Fitting a helical minibinder to a bacterial PUA-like domain

The chemical problem at this site is that oily and charged side chains share one surface. Leucines and aromatic rings lie among glutamates and arginines, and any partner must make up for the water it strips from those polar groups. The target was the RNA-binding PUA-like domain-containing protein of the bacterial rRNA small subunit methyltransferase F type, and the binder was a 73-residue miniprotein. Nothing here was measured: all structures and binding effects are computational predictions.

Target sequence: MAGEDDRRQVFSRVERRFGISESVFDDYLLFKRKRSWWLLRNTPLLQSASRFKVAGIGLRAFQQVGKYVKPSTRMIQMFGHLATKASVEMDEVQLHKLVGGDPVNAELDMEDGYVILSFEGYILGLGLLIDGRIHSQIPRKELSFS

Starting binder: DEEELIKKLKNIKKEFKKAKKIGDPKERKKKVNQLKEELAYAVFYFFEEARDDKEAKKLLIELLDEFGKYRDN

Predicted structure:
């Protein structure tokens, strides 16, 4: 289970990037498993169940990817509506490009990193903002190694 | 699964053609907005489950192009 310094470090990075207040997670315990951070709802039932180490009762919320904090799909579905930063509303033309594998030019006043993509108010998932362009999740060029 | 997504995309395309022919502007807009919501779910599913499926990608690109050209008041 994460200590208070680890908890503060993780949530301050999330708040800085996405504007999701640390207090949103007050009812959750945070722990690290491999390269991912997990949230568990802090309830009496969790206290009873914790002796079994059941991953199915937890939410994989964040992963460290290089210098970036990457939220999981479940995290953005549950909490992404609370984001005040790094949210980008797409239109059909922009989605056409992203689905086609092309980055979308974006005039965004924000640092490079993960962004939450939405369409018609519905959260679609993650994009990655690099040098003024949004790539869908993991760009194929960044995965091409040979 | 990818077959379910392809079936969904084909249905959205068929229903969009019908919706554009609706005479009443309020009813037409309501139906088109409903189809946009279905399209949003389809895009989400594509990125999460079917991003490597070539047929789904082609259909989704075509459908996004058709919706992007549509002008509704």
């Amino acid at each position: 289970m994460a200590g208070e310094d680890d908890r503060r470090q993780v949530f301050s990075r999330v708040e800085r990037r996405f504007g999701i207040s640390e207090s949103v997670f007050d009812d959750y315990l945070l722990f690290k498993r491999k390269r991912s951070w997990w949230l568990l709802r802090n309830t009496p039932l969790l206290q009873s169940a914790s002796r079994f180490k059941v991953a199915g009762i937890g939410l994989r919320a964040f992963q460290q990817v290089g210098k970036y904090v990457k939220p999981s799909t479940r995290m953005i579905q549950m909490f992404g509506h609370l984001a005040t930063k790094a949210s980008v509303e797409m239109d059909e033309v922009q989605l056409h490009k992203l689905v086609g594998g092309d980055p979308v030019n974006a005039e965004l006043d924000m640092e490079d990193g993960y962004v939450i993509l939405s369409f018609e108010g519905y959260i679609l998932g993650l994009g990655l903002l690099i040098d003024g362009r949004i790539h869908s999740q993991i760009p194929r060029k960044e995965l091409s190694f040979s | 699964d990818e077959e379910e997504l392809i079936k969904k995309l084909k249905n959205i395309k068929k229903e969009f053609k019908k919706a554009k022919k609706i005479g009443d502007p309020k009813e037409r807009k309501k139906k088109v907005n409903q189809l946009k919501e279905e399209l949003a779910y389809a895009v989400f599913y594509f990125f999460e489950e079917a991003r490597d499926d070539k047929e789904a990608k082609k259909l989704l690109i075509e459908l996004l192009d058709e919706f992007g050209k549509y002008r509704d008041n």

The starting design could not be placed on the target with confidence. In each round, a script made one or more swaps in the best design so far, which we will call the parent.

We began with R51K, and predicted binding was essentially unchanged. The swap traded one long, positive side chain for another in the binder's loop between helices 2 and 3. Neither version settled on the target, and the parent stayed.

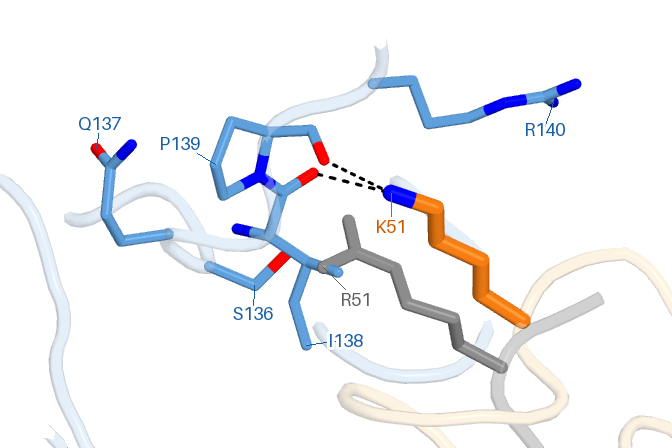
R51K near target residues Ser136 to Arg140, with the old side chain gray, the new one orange and the target's residues blue. Each close-up shows one of several predicted models, with close polar atoms joined by dashes; the description keeps to bonds found in a majority of the models.

Round two, R51Q/I61V/L64A, reduced predicted binding. It removed the loop charge and shortened two hydrophobic side chains on binder helix 3. With no reliable pose before or after, contacts could not explain the loss.

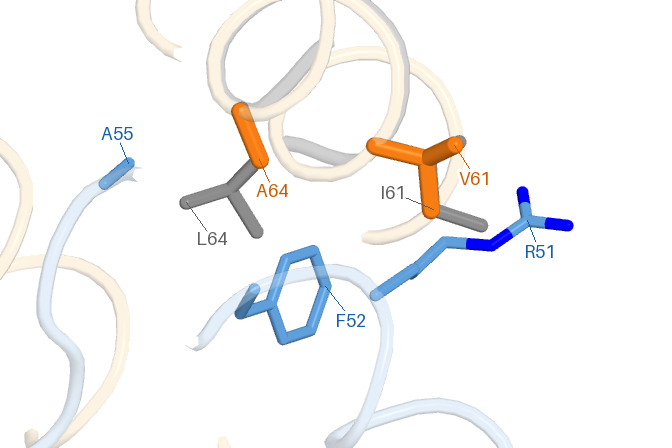
L64A and I61V, with the old binder laid onto the new pose, near target Arg51, Phe52 and Ala55.

Next came V43I/E48S/K54E, which was more likely to bind, by the model, and became the parent. Now we had a pose. On binder helix 2, Ile43 rested against the target's Leu124 and Ser48 grazed its Thr73, while Glu54 on helix 3 made no lasting contact. The extra carbon at 43 may have improved the hydrophobic fit, but the three swaps were never separated.

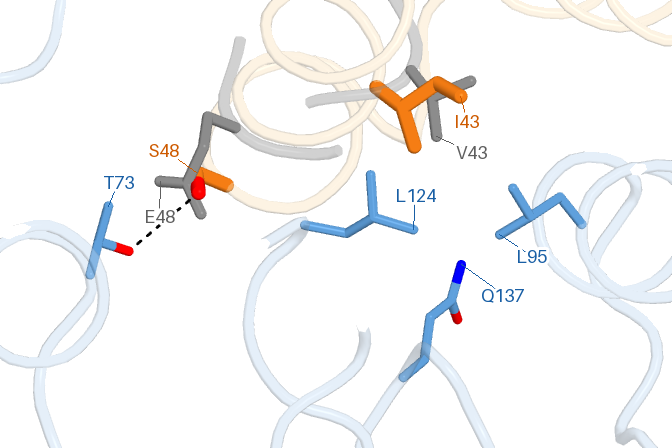
E48S and V43I with target Thr73, Leu95, Leu124 and Gln137.

F44E/Y45F/L64K was predicted to be deleterious, and the pose became uncertain again. The binder's Phe44 had lain against target Thr73, Gln77, Leu124 and Gly125, and its Leu64 against Glu92, Leu95 and Val99. Tyr45 had no persistent partner. Putting charges into two packed positions was the likely trouble, since charges are costly to bury.

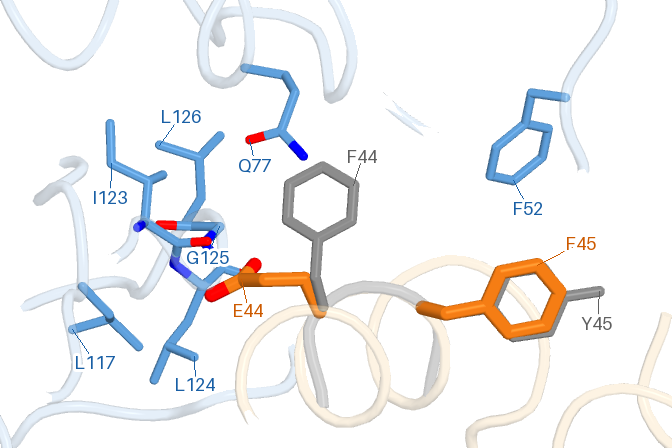
F44E and Y45F, with the variant laid onto the earlier design's pose, near target Gln77, Ile123, Leu124 and Gly125.

In round five, F44Y/F47Y/G68S diminished predicted binding. The binder's Tyr44 hydrogen-bonded to target Gln77 but gave up the other contacts of Phe44. Tyr47 touched target Ile138 instead of Leu98 and Val99, and Ser68 leaned on Glu92 and Val93. Binder Phe46 also lost Val99. One new hydrogen bond apparently did not repay the lost nonpolar packing, though no single swap could be blamed.

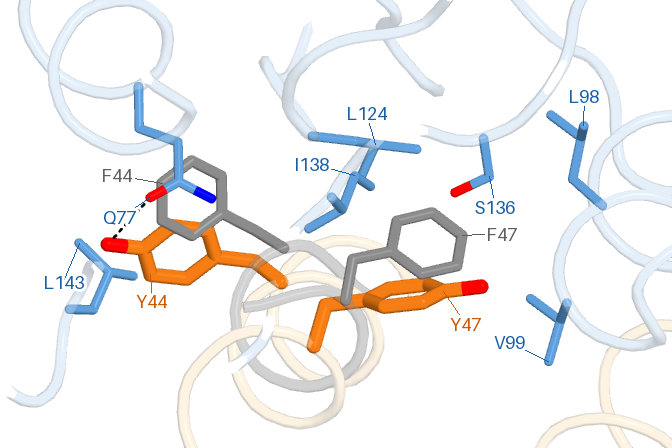
F44Y and F47Y with target Gln77, Leu98, Val99, Leu124 and Ile138.

I61L improved predicted binding and was carried forward. On binder helix 3, Ile61 had touched only the target's His96. Leu61 reached His96, Val99 and Gly100 and added a backbone hydrogen bond with His96, which binder Leu64 now touched too. These isomers differ in where they branch, so the gain probably came from shape, with leucine's more distant fork fitting the end of this target helix.

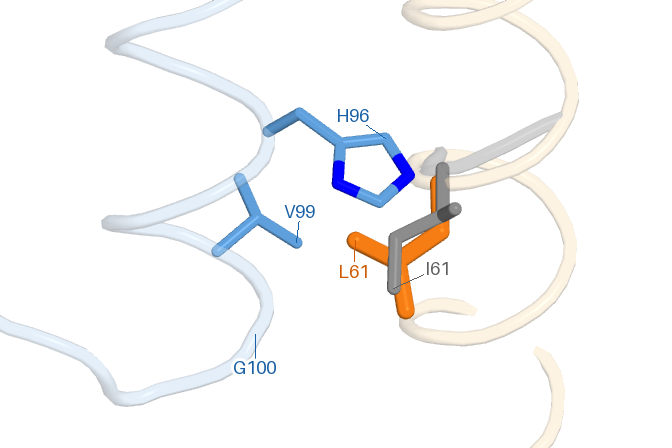
I61L with target His96, Val99 and Gly100.

R51S was predicted to be neutral, so the parent stood. The binder's Arg51 had only brushed target Ile138, and serine skimmed Ile138, Pro139 and Arg140. A hydrogen bond appeared between binder Glu37 and target Tyr122 without evident benefit. The long, charged side chain seemed dispensable.

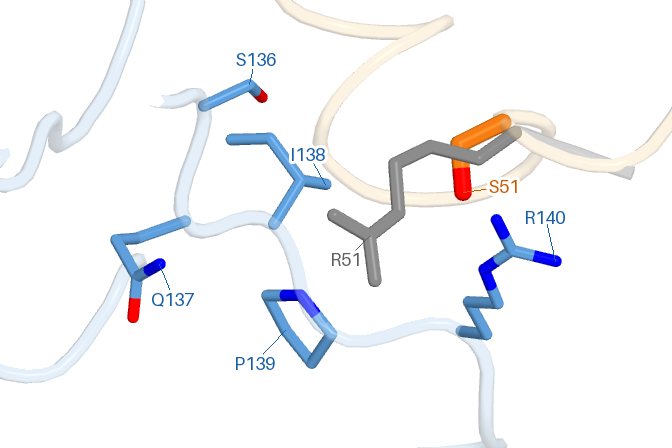
R51S beside target residues Ser136 to Arg140.

With A40K/R51Y/L61Y, predicted binding fell sharply, and no dependable pose remained. The binder's small Ala40, which had sat against target Tyr122, became long and charged, while the well-seated Leu61 became a bulky ring. Either could have disrupted the fit, and the tyrosine in the loop could not be ruled out.

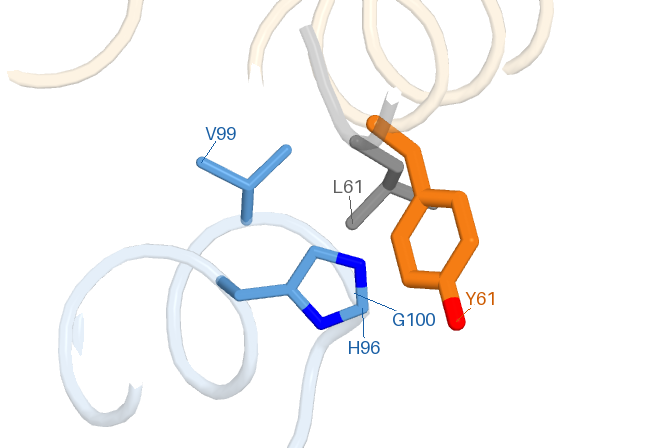
L61Y with target His96, Val99 and Gly100.

Round nine, A40I/R51P/K57R, was inferior by the score. The binder's Ile40 added target Phe119 to its Tyr122 contact, and Pro51 barely reached Gln137. At 57, lysine had lain on target Val99 and Gly100, whereas arginine hydrogen-bonded to the Val99 backbone and kept Gly100. However, binder Lys36 lost its salt bridge to target Glu92 and its packing on Glu120, and Leu64 left Glu92. Gains near the swaps had come with losses elsewhere.

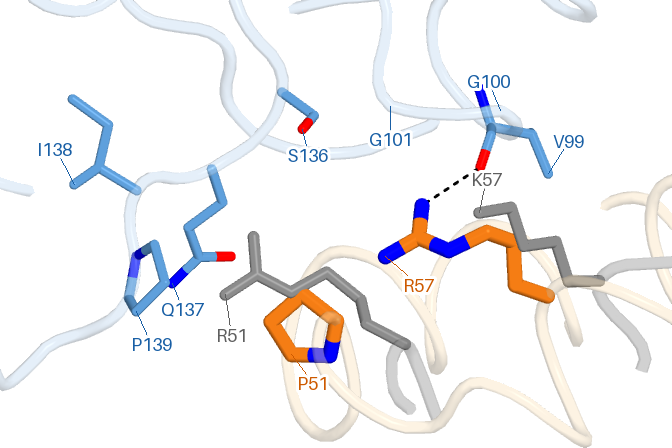
K57R and R51P with target Val99, Gly100, Gln137 and Ile138.

The single swap L60S made the design less likely to bind, by the model. Leu60, on binder helix 3, had covered part of the target's Val99, and serine made no sustained contact. It was presumably too short and polar to shield that valine.

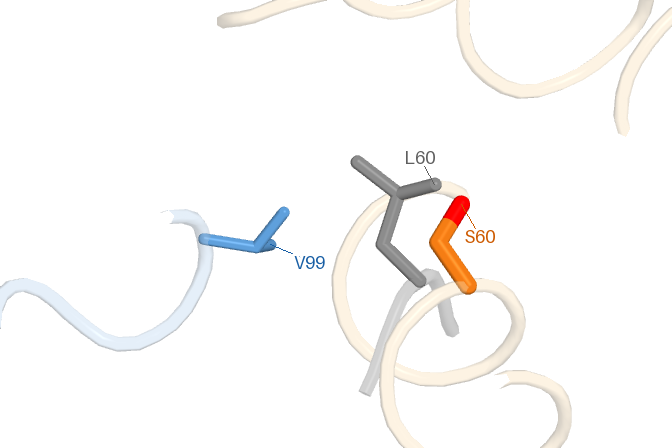
L60S with target Val99.

One position along, L61S greatly reduced predicted binding. The binder's leucine had been seated against target His96, Val99 and Gly100. Serine only grazed the first two, and the backbone hydrogen bond disappeared. This suggested that hydrophobic packing at 61 mattered even more than at 60.

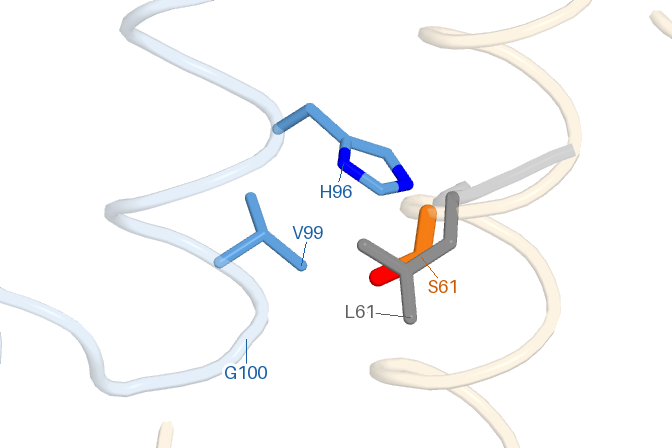
L61S with target His96, Val99 and Gly100.

K57G/L61F/F67Y was predicted to be strongly deleterious and left the binder without a trustworthy pose. All three swaps lay in binder helix 3. Glycine removed the side chain that had met target Val99 and Gly100, and it tends to loosen helices. Phenylalanine may have been too large for the space Leu61 filled, while Phe67 had scarcely touched target Glu92. Their separate effects were unknown.

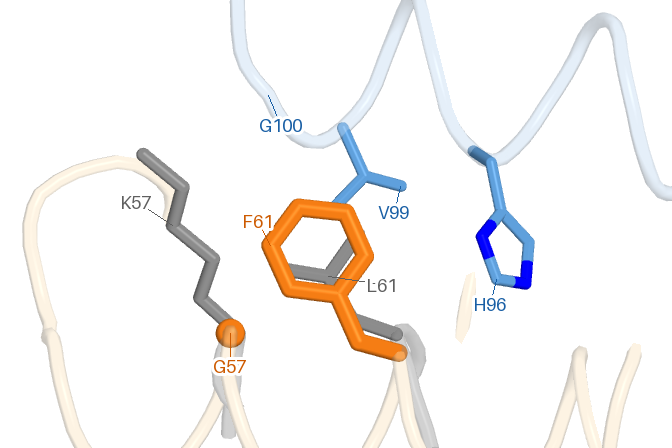
L61F and K57G with target His96, Val99 and Gly100.

N33K/R51G/K57R was predicted to boost binding, and it became the new parent. Binder position 33 stayed clear of the target, Gly51 lightly touched target Ile138 and Pro139, and Arg57 kept Val99 but released Gly100. These contacts offered little explanation. K57R had also been part of the unfavorable round nine, so we could credit only the combination.

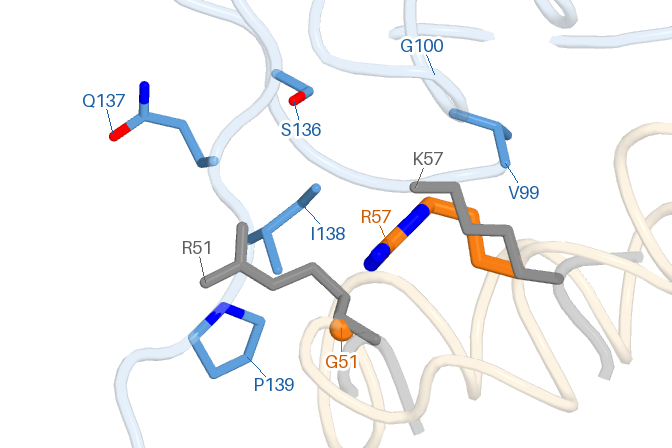
K57R and R51G with target Val99, Gly100, Ile138 and Pro139.

L61Y/D65H/F67L proved far inferior by the score. The binder's Tyr61 touched the same three target residues as leucine, but positions 65 and 67 lost their hold on His96 and Glu92, respectively. Binder Lys36 lost its Glu92 salt bridge and Leu64 left Glu92 and His96, although Arg71 gained a salt bridge to target Glu120. A ring at 61 may have displaced helix 3. Every aromatic tried there fared badly, but always alongside other swaps.

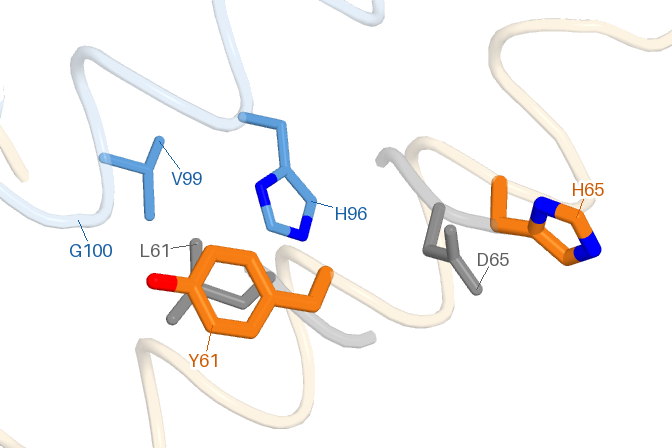
L61Y and D65H with target His96, Val99 and Gly100.

Round fifteen made A40I alone, and predicted binding was markedly reduced. Like alanine, the binder's isoleucine touched target Tyr122. Binder Ile43 and Phe47 gained contact with target Leu95, but Lys36 came off Glu120 and Leu64 off Glu92, echoing round nine. The larger, branched side chain probably acted as a wedge, consistent with both earlier enlargements at this position.

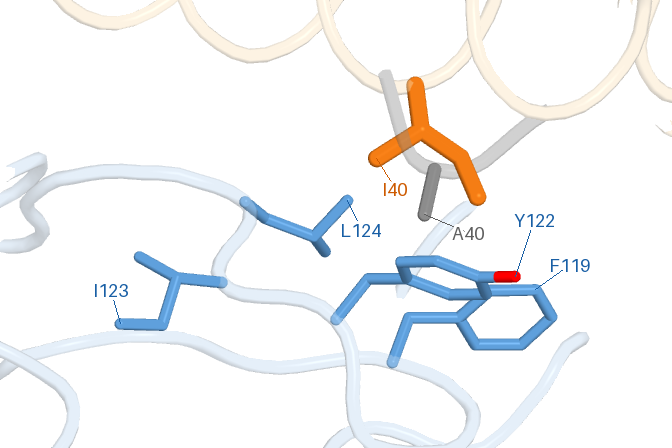
A40I with target Phe119, Tyr122, Ile123 and Leu124.

E49P also caused a large drop in predicted binding. Neither residue had a stable target contact, though binder Phe44 lost its touch on target Ile123. Proline lacks the amide hydrogen that a helix uses, so it may have distorted the end of binder helix 2.

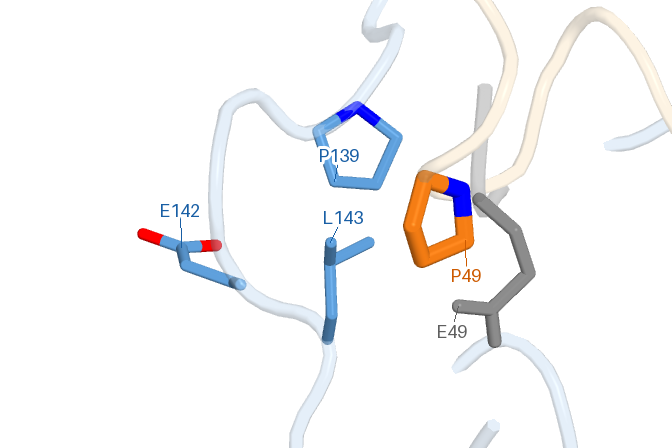
E49P near target Pro139, Glu142 and Leu143.

F44I/D52G/Y70L was predicted to be beneficial and was kept. The pose shifted. The binder's Ile44 gave up most of the phenylalanine's contacts, retaining target Leu124 and making a backbone hydrogen bond to Gln77. In the loop, Asp52's salt bridge to target Lys141 gave way to a backbone-to-backbone hydrogen bond between Gly52 and target Arg140. Position 70 remained out of contact. Binder Ala40 and Ile43 gained target Phe119, and Tyr41 gained Tyr122, while Phe47 and Leu64 left Val99. A smaller hydrophobe and a more flexible loop may have let the binder reseat, but no swap was tested alone.

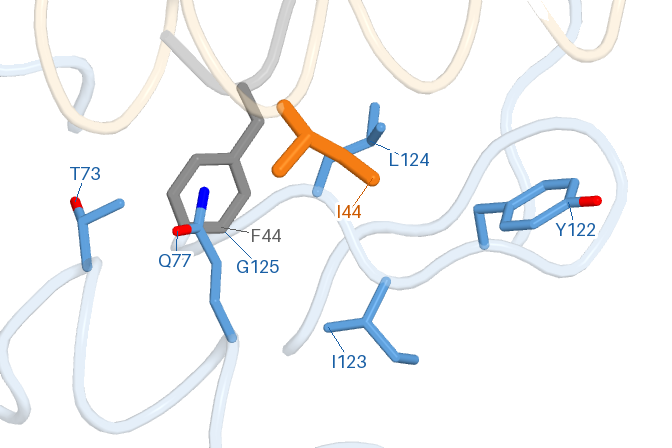
F44I with target Thr73, Gln77, Ile123, Leu124 and Gly125.

That design was the best overall, far superior to the start by the score and with a confidently modelled interface. It carried N33K/V43I/F44I/E48S/R51G/D52G/K54E/K57R/I61L/Y70L.

Final binder: DEEELIKKLKNIKKEFKKAKKIGDPKERKKKVKQLKEELAYAIIYFFSEAGGDEEARKLLLELLDEFGKLRDN

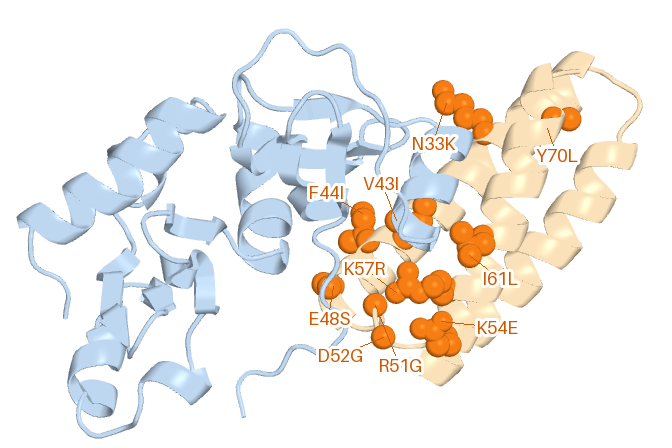
The final complex, with the target pale blue, the binder pale orange and side chains that differ from the start as orange spheres.

So what does this target want? The predictions favor two helices presenting a closely fitted hydrophobic face. On binder helix 2, Leu39, Ala40, Tyr41 and Ile43 covered the target's Phe119 and Tyr122, while Ile43, Ile44 and Phe47 met Leu124, and Phe46 and Phe47 met Ile138. Position 40 did best small, and 44 nonpolar. On helix 3, the clearest preference was for leucine at 61, against target His96, Val99 and Gly100. Leucine was also favored over serine at 60, and Leu64 packed on target Glu92, Leu95 and His96.

Around that face, the final model paired opposite charges: binder Lys36 with target Glu92 and Glu120, Glu49 with Arg74, Glu54 with Arg140, and Arg71 with Asp91. These pairs were not tested individually, and binder Arg57, though hydrogen-bonded to the Val99 backbone, sat close to the like-charged Arg140. The loop accommodated glycines at 51 and 52.

The predictions argue against bulk at 40, proline at 49 and serine at 60 or 61. Less certainly, because these came in combinations, they disfavor rings at 61, added hydroxyls at 44 and 47, and charges at 44 and 64. Above all, they favor side chains that fill their own space without pulling neighboring contacts apart.